# Substitutions in a nanobody against a GIY-YIG domain protein

The surface this nanobody covers spans two helices, a stretch of strand and neighboring loops on a GIY-YIG domain-containing protein from a Nitrospinota bacterium. All structures and outcomes here are computed, and none rests on a binding measurement.

Target sequence: MTDSGLYAIVLSLSRPKRVKVGKRGVSDFEKGTYIYIGSGRRNLSKRIARHKRSEKTFRWHIDYFRNHCRWVGALVYTDIVDECELAMRIEKAISGARHHKRFGASDCRCKGHLVFTGVTAEAAMRMIEYKI

Starting nanobody: QVQLVESGGGLVQAGGSLRLSCAASGFTGSPYQMAWYRQAPGKEREWVAAIFVLLGRTKYADSVKGRFTISRDNAKNTVYLQMNSLKPEDTAVYYCYVVRNDLYWGQGTQVTVSA

The predicted pose of the binder on its target:
Amino acid sequence: MTDSGLYAIVLSLSRPKRVKVGKRGVSDFEKGTYIYIGSGRRNLSKRIARHKRSEKTFRWHIDYFRNHCRWVGALVYTDIVDECELAMRIEKAISGARHHKRFGASDCRCKGHLVFTGVTAEAAMRMIEYKI
Amino acid sequence: QVQLVESGGGLVQAGGSLRLSCAASGFTGSPYQMAWYRQAPGKEREWVAAIFVLLGRTKYADSVKGRFTISRDNAKNTVYLQMNSLKPEDTAVYYCYVVRNDLYWGQGTQVTVSA
Repeated sequence: MTDSGLYAIVLSLSRPKRVKVGKRGVSDFEKGTYIYIGSGRRNLSKRIARHKRSEKTFRWHIDYFRNHCRWVGALVYTDIVDECELAMRIEKAISGARHHKRFGASDCRCKGHLVFTGVTAEAAMRMIEYKI
Repeated sequence: QVQLVESGGGLVQAGGSLRLSCAASGFTGSPYQMAWYRQAPGKEREWVAAIFVLLGRTKYADSVKGRFTISRDNAKNTVYLQMNSLKPEDTAVYYCYVVRNDLYWGQGTQVTVSA
């Protein structure tokens, strides 16, 4: 038995930012709502808590972006097992975009795991709950 | 400050029922998701059921589908877990879990199901 599942971290960026994301280099991030999709096999709750913390050793693409954003919250999914499927379904649900190609997608071939939308985080979360 | 108060645990025979409650307070608004997790002795904590608060959508672990029902009282920010057809394998400490801007856990309530 494990503390496992997928998560969707909801972040809000209040102003456009230019951010160096590890070895990807510098990227431009628009003002708006960002949803980052990931998973945990045994430590789902701890992994979400780690993403929330500002102080940490940076390992993942999201680590470089997280601190520029306001943390809104998280949603947990255990009936969807594929991160790429969840990212695609969220993108469709909120009419969003994955502008930062391959963000967080080192172990798959999809467009990436960071979804952007110009609508508010609250609106995005309602749209997600309605469709997913 | 956010507080989670769990209740309703106890000892029950296999086939019996229990209803767990978790009252959440101290939020500046409604949670986004409320859930139940459980942890049996010597095992990892596992997800049991969740309710997505904005529209009230519910989801269940396969091991409890058809036997457990999660619900909430919108007026009180209270989440319930109705547990029917209990089995010895359901014996665990049951934890309430609430998500908004932060992640919050309750203290747990013991459920013991005797053969």

Numbering is sequential along each chain, with no antibody scheme. Each variant is built on and compared with the current lead, initially the starting nanobody.

## 1. D102L

What does D102L in CDR3 do?

Prediction: Binding is greatly improved, and this variant becomes the current lead. The aspartate forms a salt bridge with target K52, whereas leucine lies against target I48, A49 and K52. Covering this partly nonpolar helix face appears to be worth more than the charge pair.

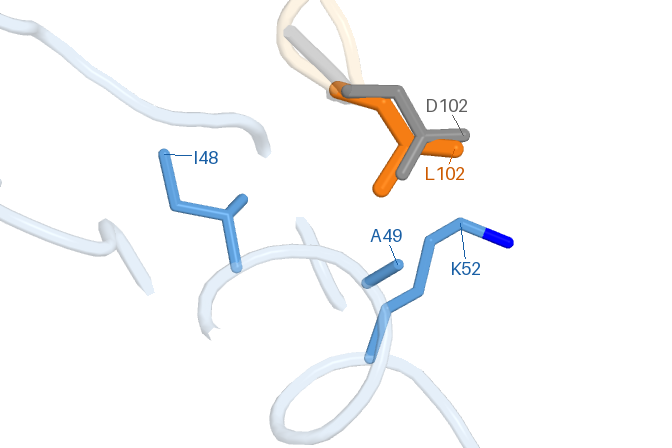
D102L beside target I48, A49 and K52, with the old binder overlaid on the new pose, the old side chain gray, the new one orange and target residues blue. Dashes in these pictures mark polar contacts in a single prediction; the discussion ignores those that don't recur across predictions.

## 2. F52D

How does F52D in CDR2 fare?

Prediction: Binding is sharply reduced. The phenylalanine rests against target E129, while the aspartate variant yields no reliable pose. Placing a carboxylate beside a glutamate, and losing a nonpolar ring, are plausible causes.

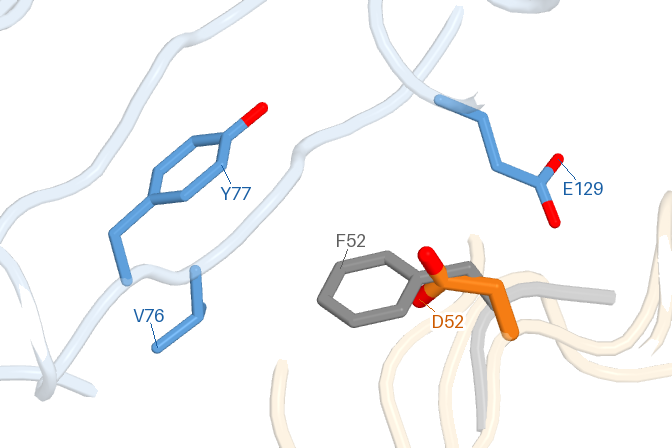
F52D with target V76, Y77 and E129.

## 3. V53N and L103V

What follows from V53N in CDR2 with L103V in CDR3?

Prediction: Binding is essentially unchanged, so the current lead stays. Either residue at binder position 53 only grazes target E129. L103 reaches target L44, S45 and I48, and the shorter valine keeps only S45, a loss this variant seems to tolerate.

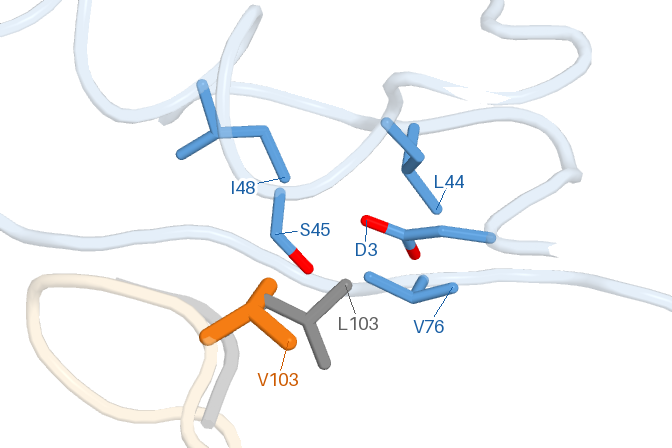
L103V with target D3, L44, S45, I48 and V76.

## 4. V99T and N101D

How do V99T and N101D act together in CDR3?

Prediction: The pair improves binding and is carried forward. Threonine keeps valine's contact with target V76, and its hydroxyl hydrogen-bonds to the backbone of target A74. D101 retains the backbone bond to target W71 and adds a salt bridge with target K52. Either addition could contribute.

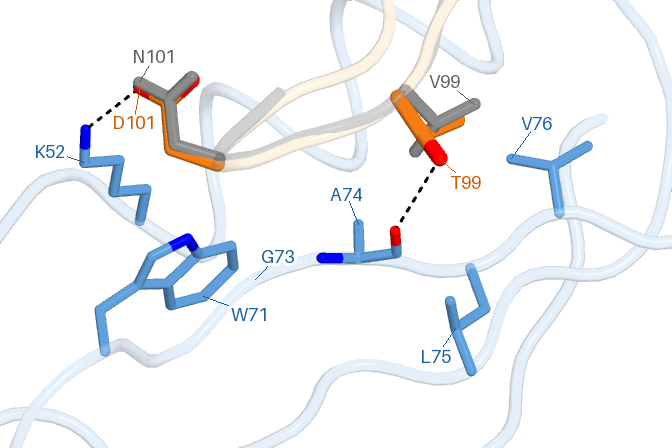
V99T and N101D with target K52, W71, G73, A74, L75 and V76.

## 5. Y32N and F52I

What happens with Y32N in CDR1 and F52I in CDR2?

Prediction: A large reduction in binding results. Asparagine loses tyrosine's contact with target M125 and hydrogen-bonds to the backbone of target A74 instead of V72. I52 still touches target E129, but binder residues 54 to 56 lose their backbone bonds to it. Either substitution might unsettle that loop.

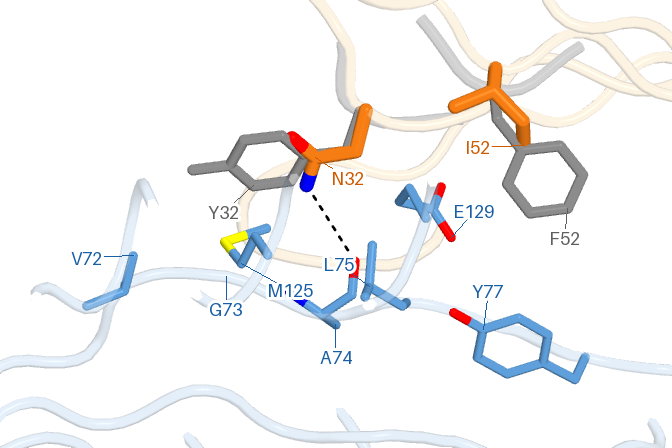
Y32N and F52I with target V72, G73, A74, L75, Y77, M125 and E129.

## 6. L54I and T99R

What comes of L54I in CDR2 with T99R in CDR3?

Prediction: Binding stays about level, and neither is kept. Isoleucine preserves leucine's contacts with target M125, R126 and E129. Arginine still meets target V76 but lacks the bond to target A74, suggesting that bond is dispensable.

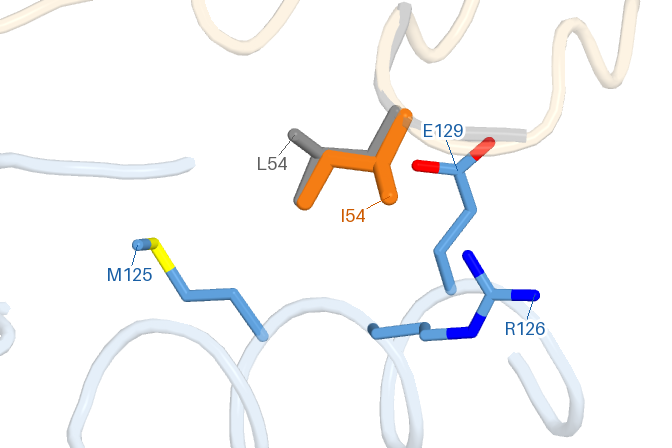
L54I with target M125, R126 and E129.

## 7. F52N and L102F

How does the nanobody respond to F52N and L102F?

Prediction: Binding is greatly reduced. N52 remains against target E129, while the ring at binder position 102 touches target S45, I48 and A49, leaving K52. A polar residue at the first site or excess bulk at the second may be responsible.

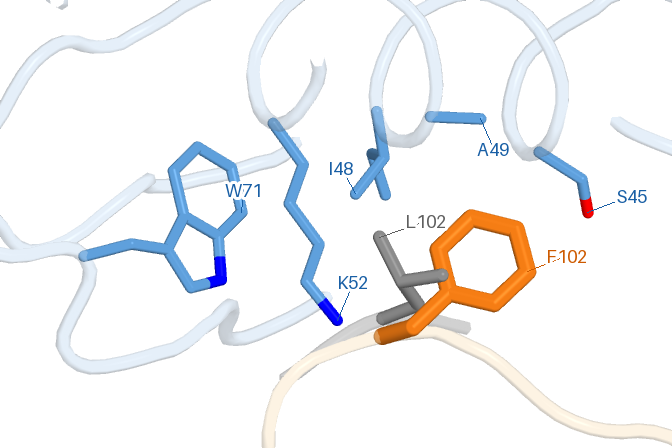
L102F with target S45, I48, A49, K52 and W71.

## 8. Y32L and F52R

What is the effect of Y32L with F52R?

Prediction: This combination reduces binding. Leucine keeps target L75 and M125 but has no hydroxyl for the backbone of target V72. R52 lies against target E129 without forming a salt bridge, and framework Y37 loses its hold on target T78.

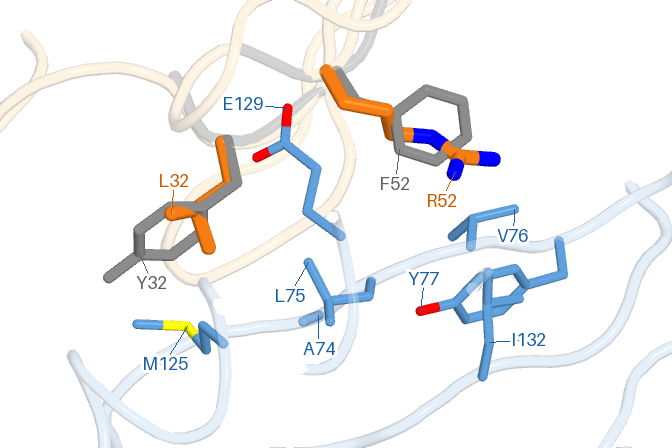
Y32L and F52R with target A74, L75, V76, Y77, M125, E129 and I132.

## 9. D101G and L102Q

Where do D101G and L102Q leave binding?

Prediction: It is reduced by a wide margin. Glycine keeps the backbone bond to target W71 but cannot pair with target K52. Glutamine only brushes target I48, A49 and K52, where leucine fits closely. Both losses probably loosen CDR3 on this helix.

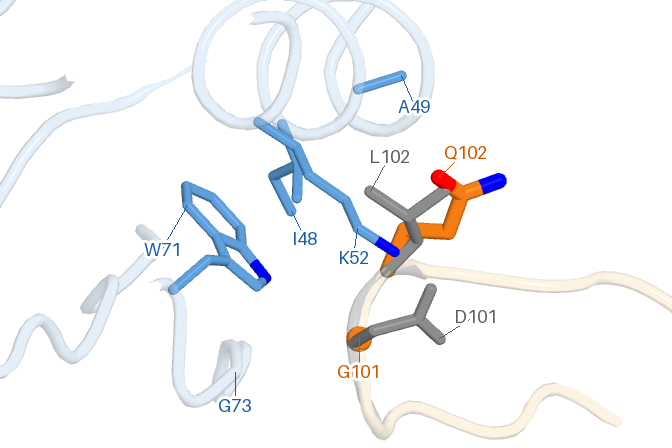
D101G and L102Q with target I48, A49, K52, W71 and G73.

## 10. L55V and T99V

What do L55V in CDR2 and T99V in CDR3 bring?

Prediction: Binding is practically unchanged, and the current lead stands. V55 keeps target E129 and Y130 and adds R126. V99 replaces the hydrogen bond to target A74 with simple packing, hinting that D101 supplies more of the gain in variant 4.

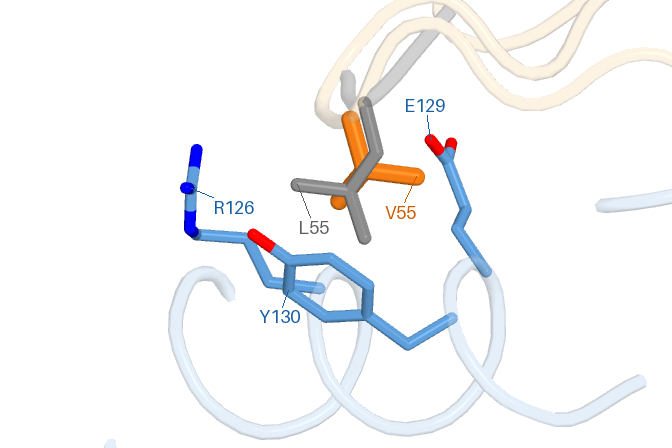
L55V with target R126, E129 and Y130.

## 11. L54E and K59V

How do L54E and K59V play out in CDR2?

Prediction: Binding is reduced. Glutamate gains a salt bridge with target R126 but gives up leucine's contact with target M125. Valine loses lysine's salt bridge with target D79 and its bond to the backbone of target I132. The new charge pair apparently cannot repay these losses.

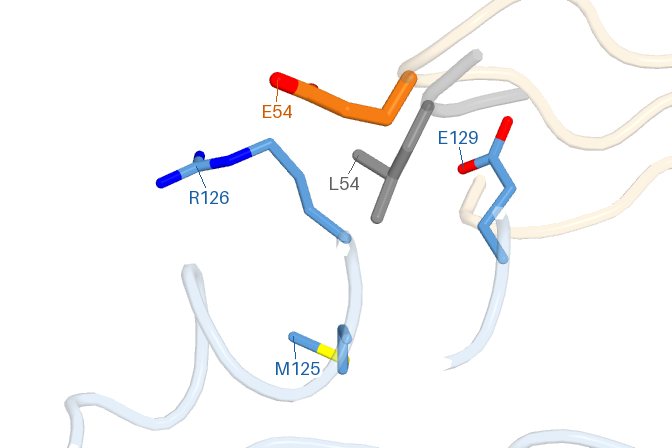
L54E with target M125, R126 and E129.

## 12. L54R and L55Y

What results from L54R with L55Y?

Prediction: No appreciable change in binding appears, so neither is adopted. Arginine leaves target M125 and forms a salt bridge with target E129, while tyrosine spreads across target R126, E129 and Y130. Both positions lose their backbone bonds to E129, so gains and losses may cancel.

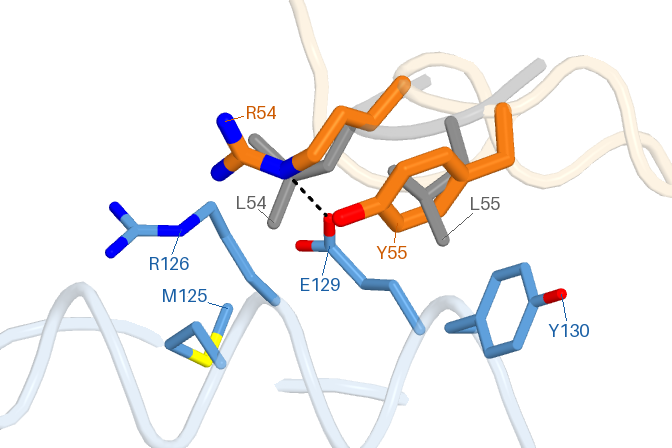
L54R and L55Y with target M125, R126, E129 and Y130.

## 13. F52L and Y97H

What about F52L in CDR2 with Y97H in CDR3?

Prediction: Improved binding makes this the current lead. Leucine sits against target E129 as phenylalanine does. Histidine skims target V76, where tyrosine skims both V76 and T78. Binder Y32 gains contact with target V72, but such small shifts neither explain the result nor single out one substitution.

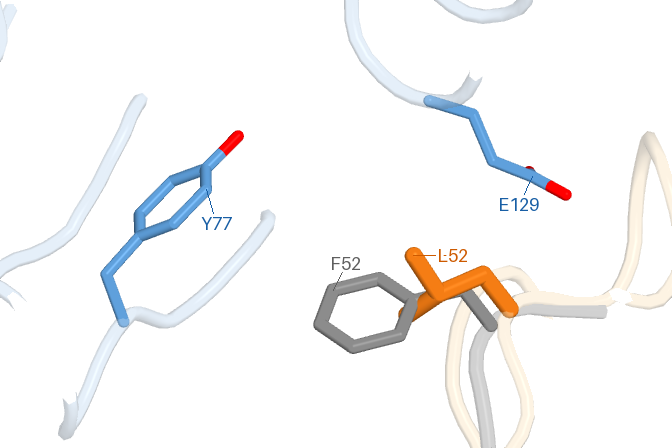
F52L with target Y77 and E129.

## 14. Q33G and L102V

What do Q33G in CDR1 and L102V in CDR3 produce?

Prediction: Binding is heavily reduced. In the current lead, Q33 touches target L75 and hydrogen-bonds to the backbone of target V76, while L102 covers target I48, A49 and K52. The variant cannot be placed with confidence, perhaps because two anchors shrink at once.

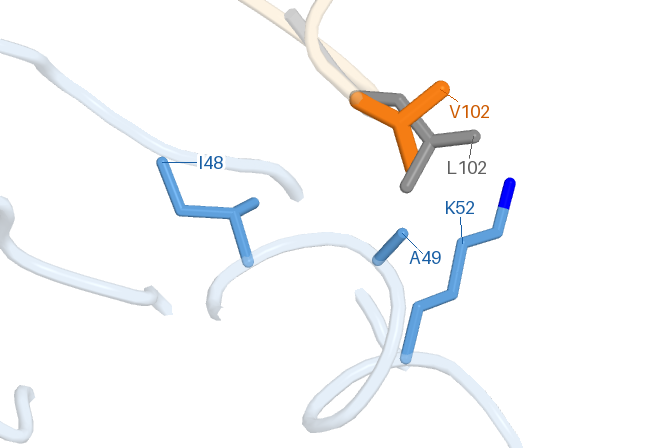
L102V with target I48, A49 and K52.

## 15. L55V and T99V

How do L55V and T99V behave alongside L52 and H97?

Prediction: Binding is again about unchanged, and the pair is left out. V55 adds target R126 but this time loses its backbone bond to target E129. V99 rests on target A74 and V76 without threonine's hydrogen bond. Both sites appear accommodating.

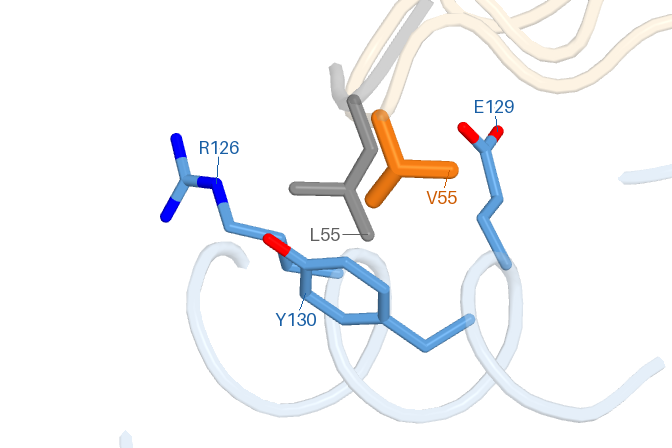
L55V with target R126, E129 and Y130.

## 16. D101N and L102D

What happens when D101N and L102D restore the starting residues?

Prediction: Binding is reduced. The salt bridge with target K52 passes from binder position 101 to 102, and leucine's contacts with target I48 and A49 vanish. Since a charge pair survives, the missing nonpolar cover is a likely cause.

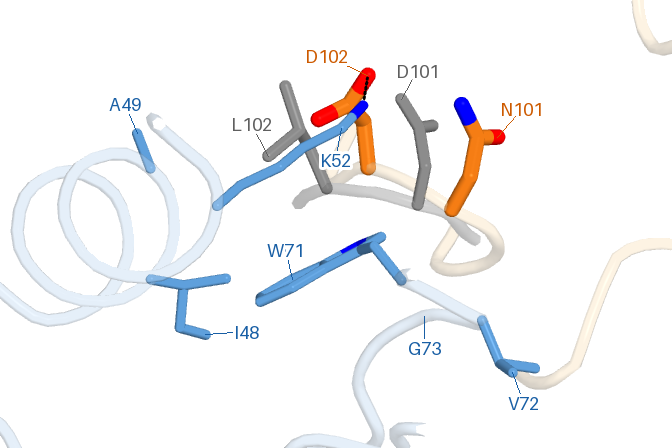
D101N and L102D with target I48, A49, K52, W71, V72 and G73.

## What this target wants

Variant 13 is the best design overall, carrying F52L, Y97H, V99T, N101D and D102L. Its interface is modelled with confidence, and its predicted binding is greatly improved over the start.

Final nanobody: QVQLVESGGGLVQAGGSLRLSCAASGFTGSPYQMAWYRQAPGKEREWVAAILVLLGRTKYADSVKGRFTISRDNAKNTVYLQMNSLKPEDTAVYYCHVTRDLLYWGQGTQVTVSA

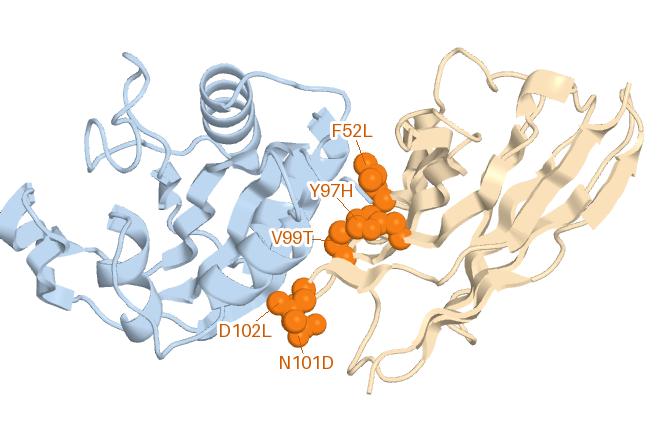
The final complex, with the target pale blue, the binder pale orange and side chains that differ from the start as orange spheres.

The predictions most clearly favor leucine at binder position 102, covering target I48, A49 and K52, with aspartate at 101 to pair with K52. They also favor phenylalanine or leucine at binder position 52, beside target E129, which holds the CDR2 backbone through hydrogen bonds.

On evidence from paired substitutions, binder Y32 and Q33 are worth keeping for their bonds to the target strand, as is K59 for its salt bridge with target D79. Binder positions 53, 55, 99 and 103 tolerate the replacements tried, and 54 accepts isoleucine or arginine.

The predictions argue against aspartate at binder position 52 or 102. Variants with isoleucine, asparagine or arginine at 52, or phenylalanine, glutamine or valine at 102, also fare worse, though each carries a second substitution that may share the blame.